Client: The target is a small ribosomal subunit protein uS10 domain-containing protein from a Thermoprotei archaeon.

Target sequence: MIVIRIQSTVYEDMYTLCSEIADMCKKLGINVKGPIYLPTKVLVLKYRRRKKLKVYRCKMFIECNESEFRRLLKTIEIPKTIRMEITVTRASHRESTH

Starting nanobody, numbered sequentially: QVQLVESGGGLVQAGDSLRLSCAASGRISGIKTMAWFRQAPGKEREFVAAISLNEDIFYYADSVRGRFTISKDNAKNTVNLRMNSLKSEDTAIYYCAAAQDSFILYTVYDSNIDYWGQGTQVTVSS

In silico complex, binder last:
């Protein structure tokens, strides 16, 4: 199982990417929980006239093996504004096919 | 073709921090992912963390997320692993790894890794 955490300063990039991943999981028969949209982070930049920067965040839980993961990400374009963190719960693939 | 050299291992106490570095040299232009694996005595080598060299994509084993941070310095062709809040179960030989594939999930122990370093020992005493 993996957890994908996505963030961007551009709301549409975060939202569209999360939606595309979830839709592709459904199309490929991959179990997905989410997207779960997390509270927006607000960063204050002291030295600039604009003092606020919003960071939009999402997470998803995906049950996939390595080949499914490659199919998923090879079909999706990741915008340059995206930061993605992937957490892996096992050294091997899922032991269950369920 | 590609040489990977780890450094920064040592003996520390539980709760301490260490920083591992991996320098890549040779024909590195085709390398798209760099990673850290570890092997404790009597156990199989396991994935720790990986970083995409061209995108902002970061991978962590669940057992190290929040404690370990992988980072890269493309100008120096190095990847670093900052290890905080070390525990005795983190004791292992840590290996740097490199792959020509952009999409490494976890189980990259098998055929997905193209180059391995020789390893650096990390020992955490209680």
């Amino acid at each position: 199982m993996i957890v994908i955490r996505i963030q961007s300063t551009v709301y549409e990039d975060m939202y569209t990417l999360c939606s595309e991943i979830a839709d592709m999981c459904k199309k490929l028969g991959i179990n997905v929980k989410g997207p779960i949209y997390l509270p927006t982070k607000v960063l204050v930049l002291k030295y600039r006239r604009r003092k606020k920067l919003k960071v939009y965040r999402c997470k998803m839980f995906i049950e996939c093996n390595e080949s499914e993961f490659r199919r998923l990400l090879k079909t999706i374009e990741i915008p340059k504004t995206i930061r993605m963190e992937i957490t892996v719960t096992r050294a091997s693939h899922r032991e269950s096919t369920h | 073709q590609v040489q990977l050299v780890e450094s920064g291992g040592g003996l520390v106490q539980a709760g301490d921090s260490l920083r591992l570095s991996c320098a890549a040299s040779g024909r590195i232009s085709g390398i798209k992912t760099m990673a850290w694996f570890r092997q404790a005595p009597g156990k199989e080598r396991e994935f720790v963390a990986a970083i995409s060299l061209n995108e902002d994509i970061f991978y962590y084993a669940d057992s190290v997320r929040g404690r370990f941070t992988i980072s890269k310095d493309n100008a120096k062709n190095t990847v670093n692993l900052r290890m905080n809040s070390l525990k005795s179960e983190d004791t292992a030989i840590y290996y740097c790894a490199a792959a020509q594939d952009s999409f490494i999930l976890y189980t990259v122990y098998d055929s997905n890794i193209d180059y391995w370093g020789q390893g650096t020992q990390v020992t955490v005493s209680s």

Consultant: All structures and binding outcomes here are computed, not measured.

Client: Binder Asp101, in CDR3, forms a salt bridge with target Arg70. Does D101G gain or lose affinity?

Consultant: It loses predicted affinity. Glycine makes no steady contact, and binder Tyr106 leaves target Val88. The missing side chain probably helps secure the loop against Arg70.

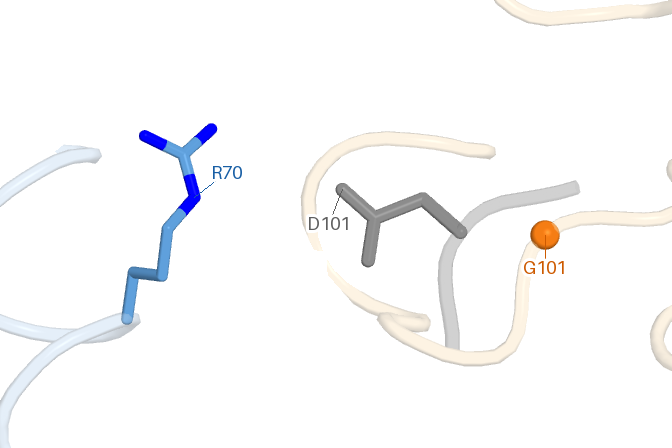
D101G beside target Arg70, with the old side chain gray, the new residue orange and target residues blue. Throughout, dashed lines are the polar contacts of just the one model drawn; the text follows the consensus of the predictions, so the two can differ.

Client: Binder Phe58, in CDR2, rests against target Arg83, Phe103 lies on target Leu73 and Lys74, and Thr107 grazes target Glu66. Would F58T/F103E/T107S be worth keeping?

Consultant: No, predicted binding declines sharply, and no reliable pose emerges. Removing two aromatic contacts is a plausible cause, though their effects cannot be separated.

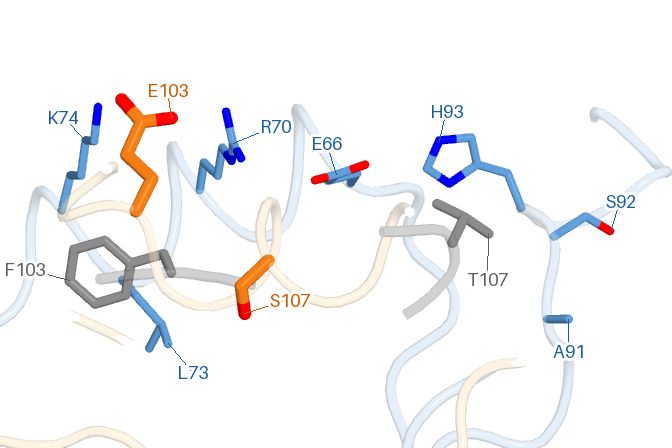
F103E/T107S near target Glu66, Leu73 and Lys74, overlaid on the earlier pose.

Client: Rate F58S/L105Y/Y106F: helps, hurts or neutral? Besides Phe58, it replaces binder Leu105, against target Glu66 and Phe69, and Tyr106, against target Ile2 and Val88.

Consultant: It hurts predicted binding badly. Ser58 keeps the backbone hydrogen bonds to target Met84 and Ile86 but loses Arg83. Tyr105 trades Phe69 for target Asn65, and Phe106 retains only Val88. A new salt bridge from binder Asp56 to Arg83 apparently cannot offset the lost packing.

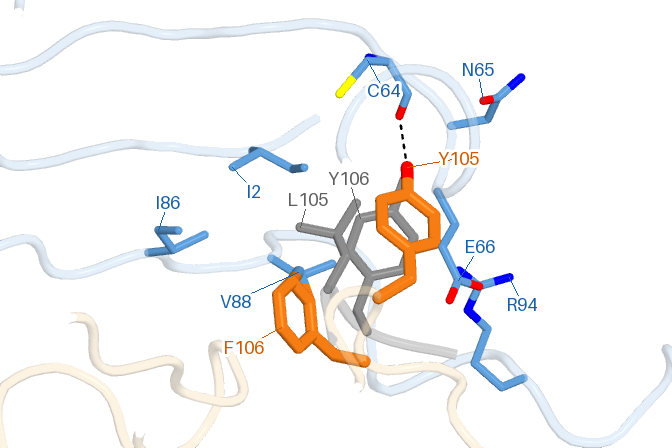
L105Y/Y106F near target Ile2, Asn65, Glu66 and Val88.

Client: How does affinity change with F58I alone, replacing the ring on target Arg83?

Consultant: Predicted affinity falls steeply, with no trustworthy pose. Hydrophobicity alone seems insufficient: a flat ring can lie along arginine in a way branched isoleucine cannot.

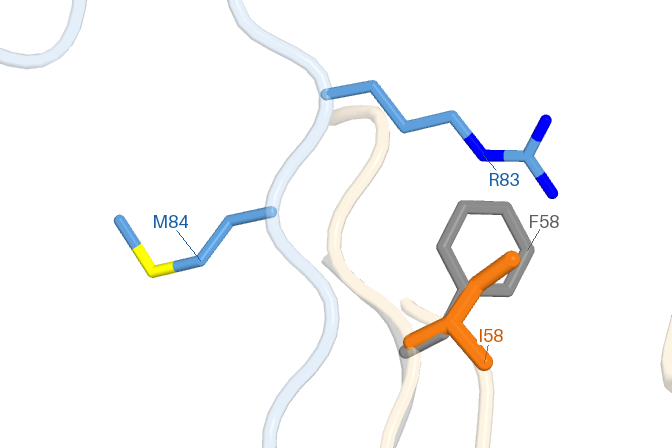
F58I beside target Arg83 and Met84.

Client: Would you keep Y59S/L105E/Y106F? Binder Tyr59 contacts target Phe69 and Ile86, Leu105 shares Phe69, and Tyr106 reaches target Ile2 and Val88.

Consultant: No, modelled binding declines greatly. The pose shifts, Ser59 retains only Ile86, Glu105 has no steady partner, and Phe106 moves onto target Glu66, Phe69 and Arg70. Stripping hydrophobic cover and introducing an acid near Glu66 probably both cost something.

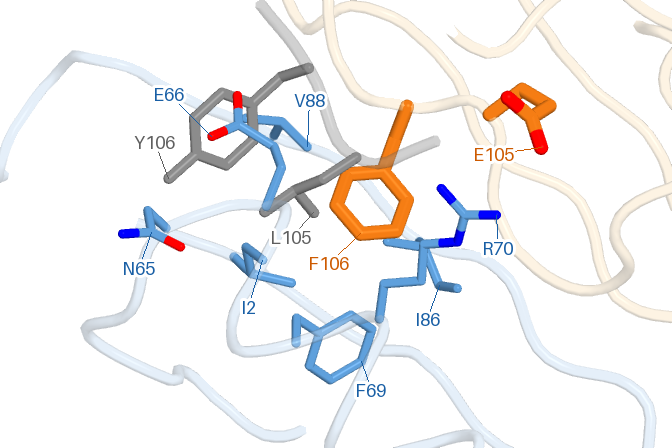
L105E/Y106F near target Glu66, Phe69 and Arg70.

Client: Rate D56R/Y106K/N112H. Binder Asp56 touches target Arg83, Tyr106 touches target Ile2 and Val88, and Asn112 hydrogen-bonds to target Glu66 and Arg70.

Consultant: It hurts in the prediction. Arg56 bonds to the backbone of target Ile78 and Pro79, but His112 has no steady contact. Lys106 moves against Arg70, which loses its salt bridge to binder Asp101. Extra positive charge may suit this basic patch poorly.

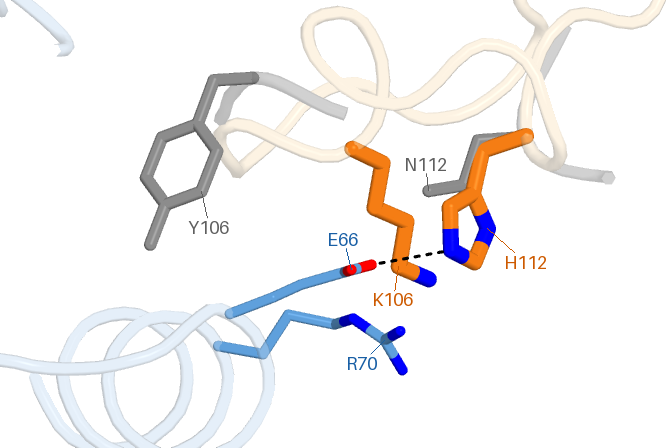
Y106K/N112H near target Glu66 and Arg70, with the old binder overlaid on the new pose.

Client: Does N112D, changing only that amide between target Glu66 and Arg70, gain or lose affinity?

Consultant: It is predicted to lose affinity. Asp112 forms a salt bridge with Arg70 but also sits close to negative Glu66. Repulsion probably outweighs the gain.

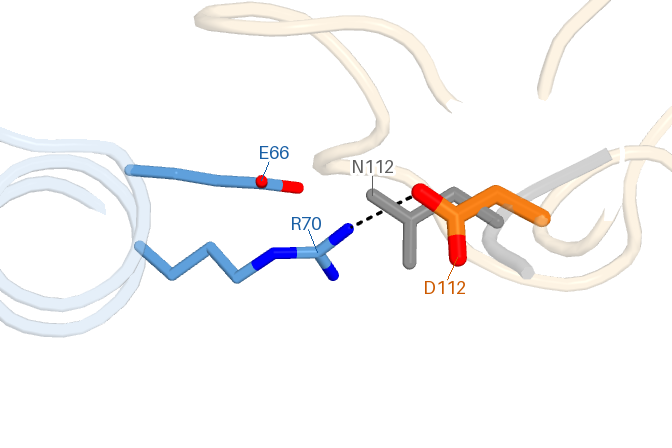
N112D beside target Glu66 and Arg70.

Client: F58H offers target Arg83 a different ring. Is it worth adopting?

Consultant: No, predicted binding declines, though less than with isoleucine. His58 still lies against Arg83 and adds a hydrogen bond to it. Phenylalanine's larger, nonpolar face may simply fit better.

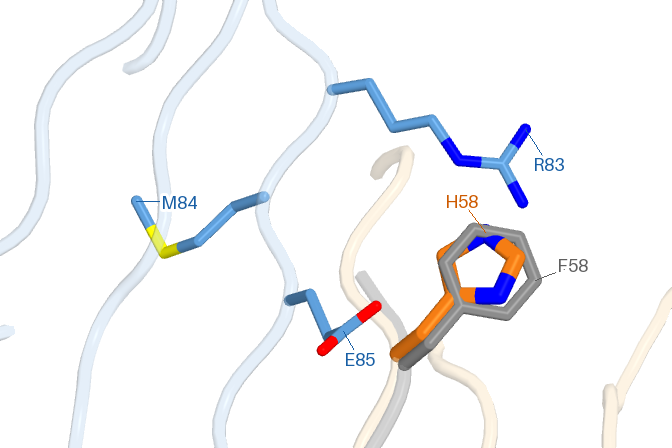
F58H beside target Arg83, Met84 and Glu85.

Client: Rate F58K/F103V/Y106T, which removes the binder's rings from target Arg83, from Leu73 and Lys74, and from Ile2 and Val88.

Consultant: It hurts modelled binding severely. The pose shifts: Lys58 loses Arg83, Val103 loses Leu73 while picking up target Arg70, and Thr106 keeps only Val88. Binder Asp101's salt bridge also goes. Reduced aromatic packing is a likely contributor.

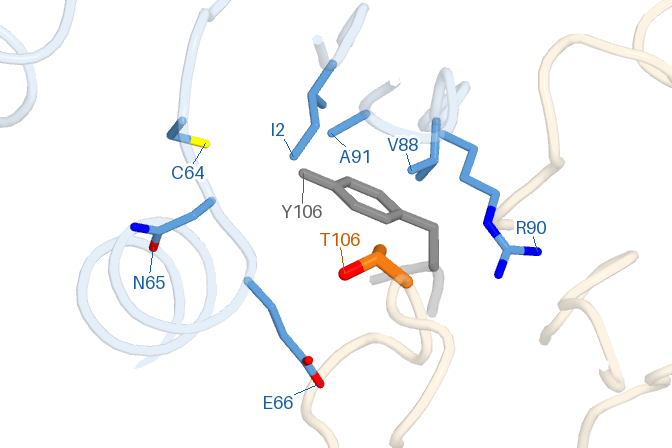
Y106T near target Ile2, Glu66 and Val88.

Client: What happens to affinity with F58T/Y106F/T107S? The original residues meet target Arg83, Ile2 and Val88, and, faintly, Glu66.

Consultant: Predicted affinity drops sharply, and the pose cannot be determined reliably. Thr58 is the main suspect, since it branches near the backbone like isoleucine, but it is not isolated here.

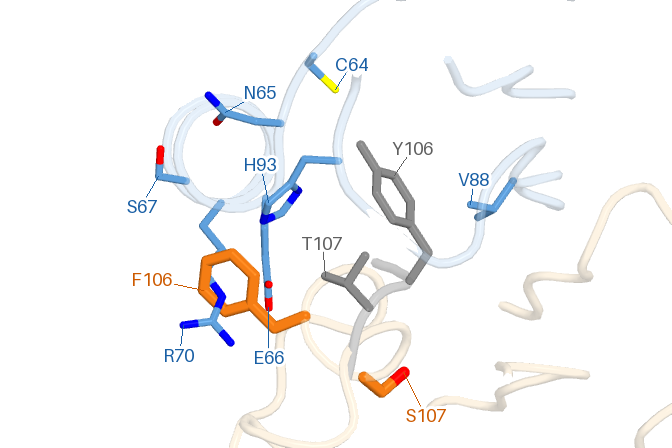
Y106F/T107S near target Glu66 and Val88, overlaid on the earlier pose.

Client: Would D56Q/Y106F/T107Y be worth keeping? Binder Asp56 lies against target Arg83, Tyr106 against target Ile2 and Val88, and Thr107 just brushes target Glu66.

Consultant: Yes, predicted binding improves, making this candidate the incumbent. Gln56 hydrogen-bonds to the backbone of target Pro79 and Ile82. Phe106 has no steady contact, but Tyr107 takes over Val88 and bonds to target Cys64's backbone. The longer amide and the new ring could both contribute.

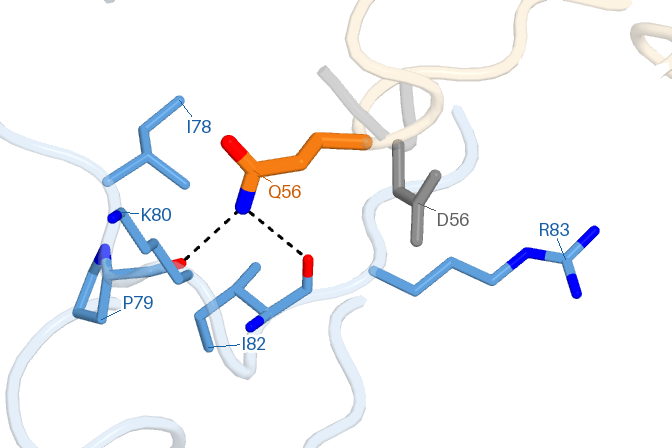
D56Q near target Pro79, Ile82 and Arg83.

Client: Rate Q56L/F58M/Y109F against this incumbent. Binder Gln56 has those backbone partners, Phe58 covers target Arg83, and Tyr109 skims target Arg90.

Consultant: It hurts greatly in the prediction. Leu56 touches target Ile78, but its side chain cannot hydrogen-bond. Met58 trades Arg83 for target Glu85, and Phe109 has no steady partner. Losing both the amide and the ring probably outweighs the added packing.

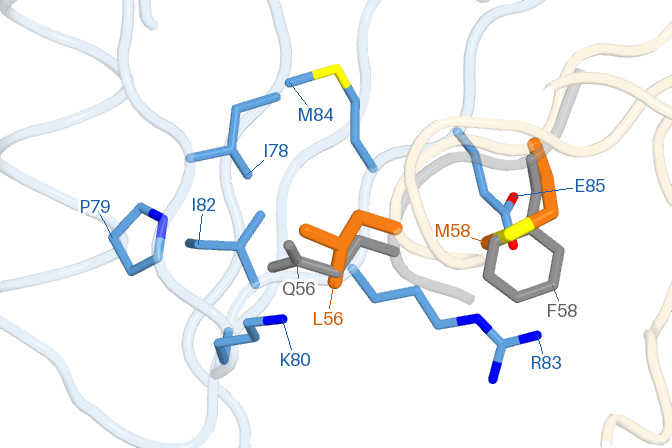
Q56L/F58M near target Ile78, Pro79, Arg83 and Glu85.

Client: Binder Asp101 now forms salt bridges with target Arg70 and Lys74. Does D101E gain or lose affinity?

Consultant: It gains predicted affinity and is carried forward. Glu101 rests against Arg70 without either salt bridge. Binder Phe103 also meets Arg70, and Leu105's backbone bonds to target Glu66. The extra length may let CDR3 settle better, so fit could matter more than charge pairing.

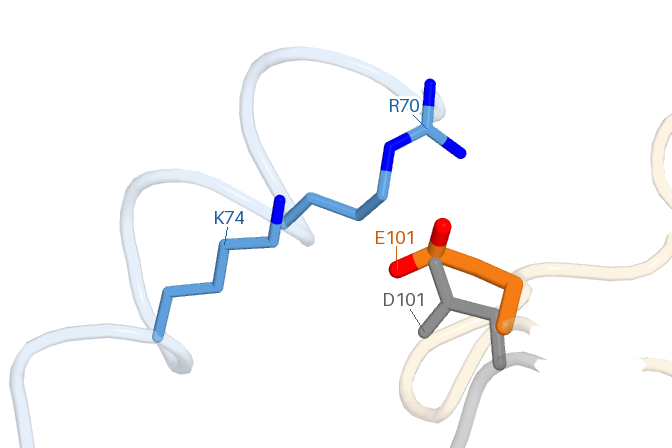
D101E beside target Arg70 and Lys74.

Client: Would you adopt S52T/N112P/D114W? Binder Ser52 and Asp114 have no steady target contacts, while Asn112 hydrogen-bonds to target Glu66.

Consultant: Yes, modelled binding improves, and this becomes the incumbent. None of the new residues steadily touches the target, so their contacts do not explain the gain. Proline might stiffen CDR3, but that is conjecture.

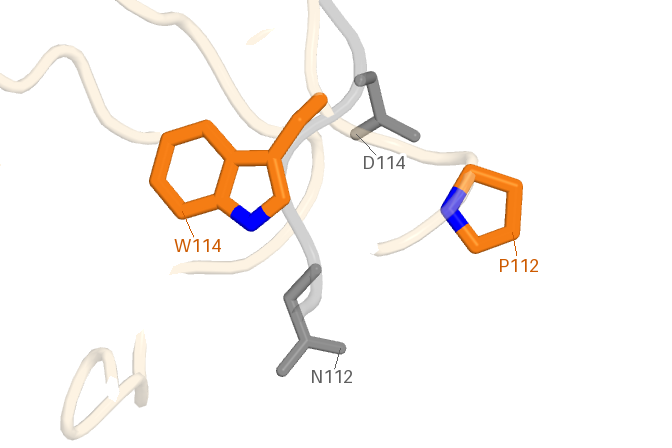
N112P/D114W, with the old binder overlaid on the new pose and no target residue near enough to draw.

Client: Rate E101R/F103A/L105G. Binder Glu101 touches target Arg70. Phe103 now spans target Phe69, Arg70, Leu73, Lys74 and Ile78, and Leu105 covers target Ile2, Glu66 and Phe69.

Consultant: It hurts predicted binding. The pose shifts, Arg101 has no steady contact, Ala103 retains only Arg70, and Gly105 hardly reaches the target. Lost hydrophobic bulk and a positive charge near Arg70 are both plausible causes.

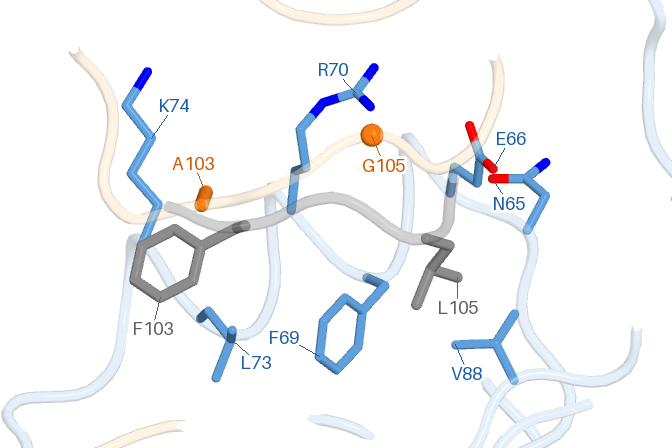
F103A/L105G near target Glu66, Phe69, Arg70 and Leu73.

Client: Binder Phe58 still rests on target Arg83. Does F58S alone gain or lose affinity?

Consultant: It loses computed affinity. The backbone bonds to target Met84 and Ile86 survive, but Arg83 packing disappears, as does binder Phe106's backbone bond to target Glu66. This suggests that the ring adds something beyond strand pairing.

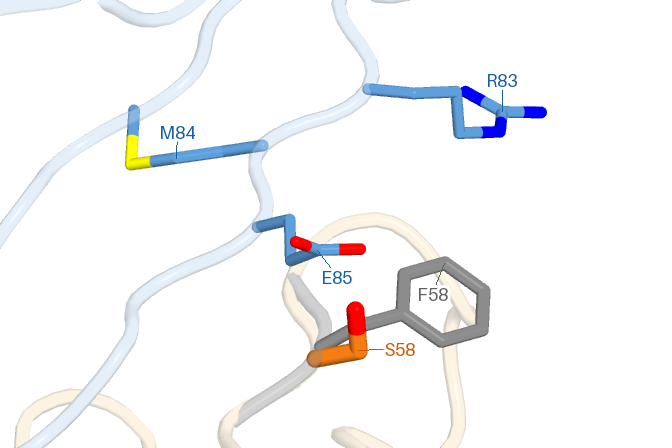
F58S beside target Arg83, Met84 and Glu85.

Client: Is F103L/L105W/Y107M worth keeping? Binder Phe103 and Leu105 flank target Phe69, while Tyr107 now lies on target Val88 and Arg90.

Consultant: No, predicted binding declines. Leu103 keeps target Leu73 and Lys74 but loses Phe69 and Ile78. Trp105 spreads onto target Cys64 and Asn65, and Met107 trades Arg90 for target His93. Binder Tyr59 also leaves Phe69, suggesting that the redistributed bulk fits less well.

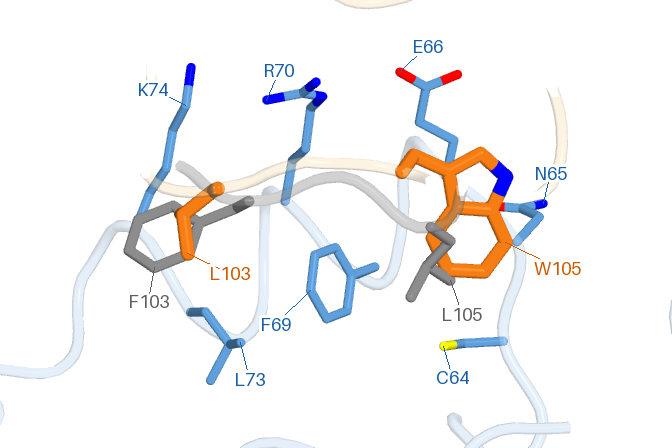
F103L/L105W near target Asn65, Phe69, Leu73 and Lys74.

Client: Rate Q56F/F103I/Y107F. Binder Gln56 bonds to target Pro79 and Ile82, Phe103 covers the helix around target Leu73, and Tyr107 meets target Val88 and Arg90.

Consultant: It hurts modelled binding severely. The pose shifts, and Phe56 gives up those bonds for contact with target Lys80. Ile103 loses target Ile78, Phe107 has no steady contact, and CDR3's backbone bonds to target Glu66 and Arg70 disappear. Hydrophobic packing seemingly cannot replace these polar anchors.

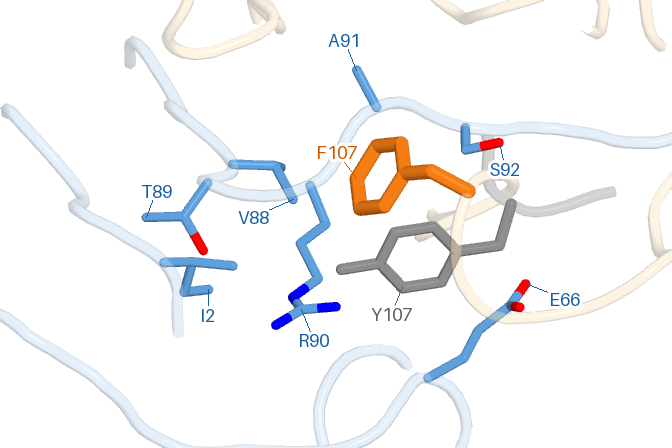
Y107F near target Val88 and Arg90.

Client: Which design is best overall?

Consultant: The incumbent carrying S52T/D56Q/D101E/Y106F/T107Y/N112P/D114W. It is predicted to bind far better than the start, with a confidently modelled interface.

Final sequence: QVQLVESGGGLVQAGDSLRLSCAASGRISGIKTMAWFRQAPGKEREFVAAITLNEQIFYYADSVRGRFTISKDNAKNTVNLRMNSLKSEDTAIYYCAAAQESFILFYVYDSPIWYWGQGTQVTVSS

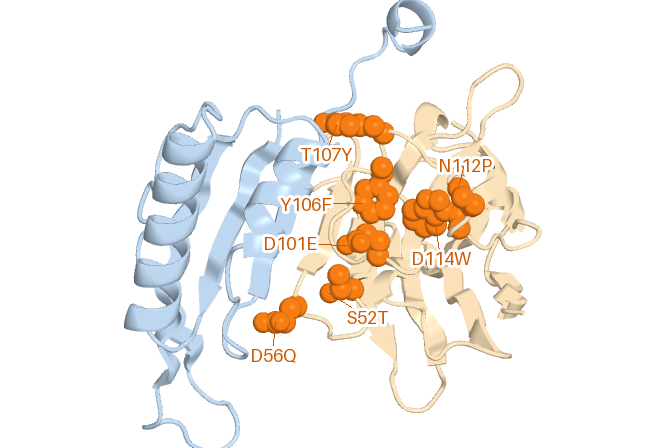
The final complex, with the target pale blue, the binder pale orange and changed side chains as orange spheres.

Client: What does this target want from a binder?

Consultant: The predictions favor backbone pairing from binder positions 56, 58, 60 and 62 to target Met84, Ile86 and Val88. Along that strand, they favor phenylalanine at 58 against target Arg83, and a hydrogen-bonding side chain such as Gln56 reaching the target's Pro79 loop.

On the target helix, they favor hydrophobic cover around Phe69 and Leu73 from binder Tyr59, Phe103 and Leu105, with glutamate at 101 against target Arg70. Binder Tyr107 adds a ring over target Val88. Support for positions 56, 59, 103, 105 and 107 comes only from combined mutations.

They disfavor replacing Phe58, especially with isoleucine or threonine, and putting glycine at 101 or aspartate at 112 beside target Glu66. More tentatively, avoid shrinking the hydrophobic side chains or adding positive charge near target Arg70.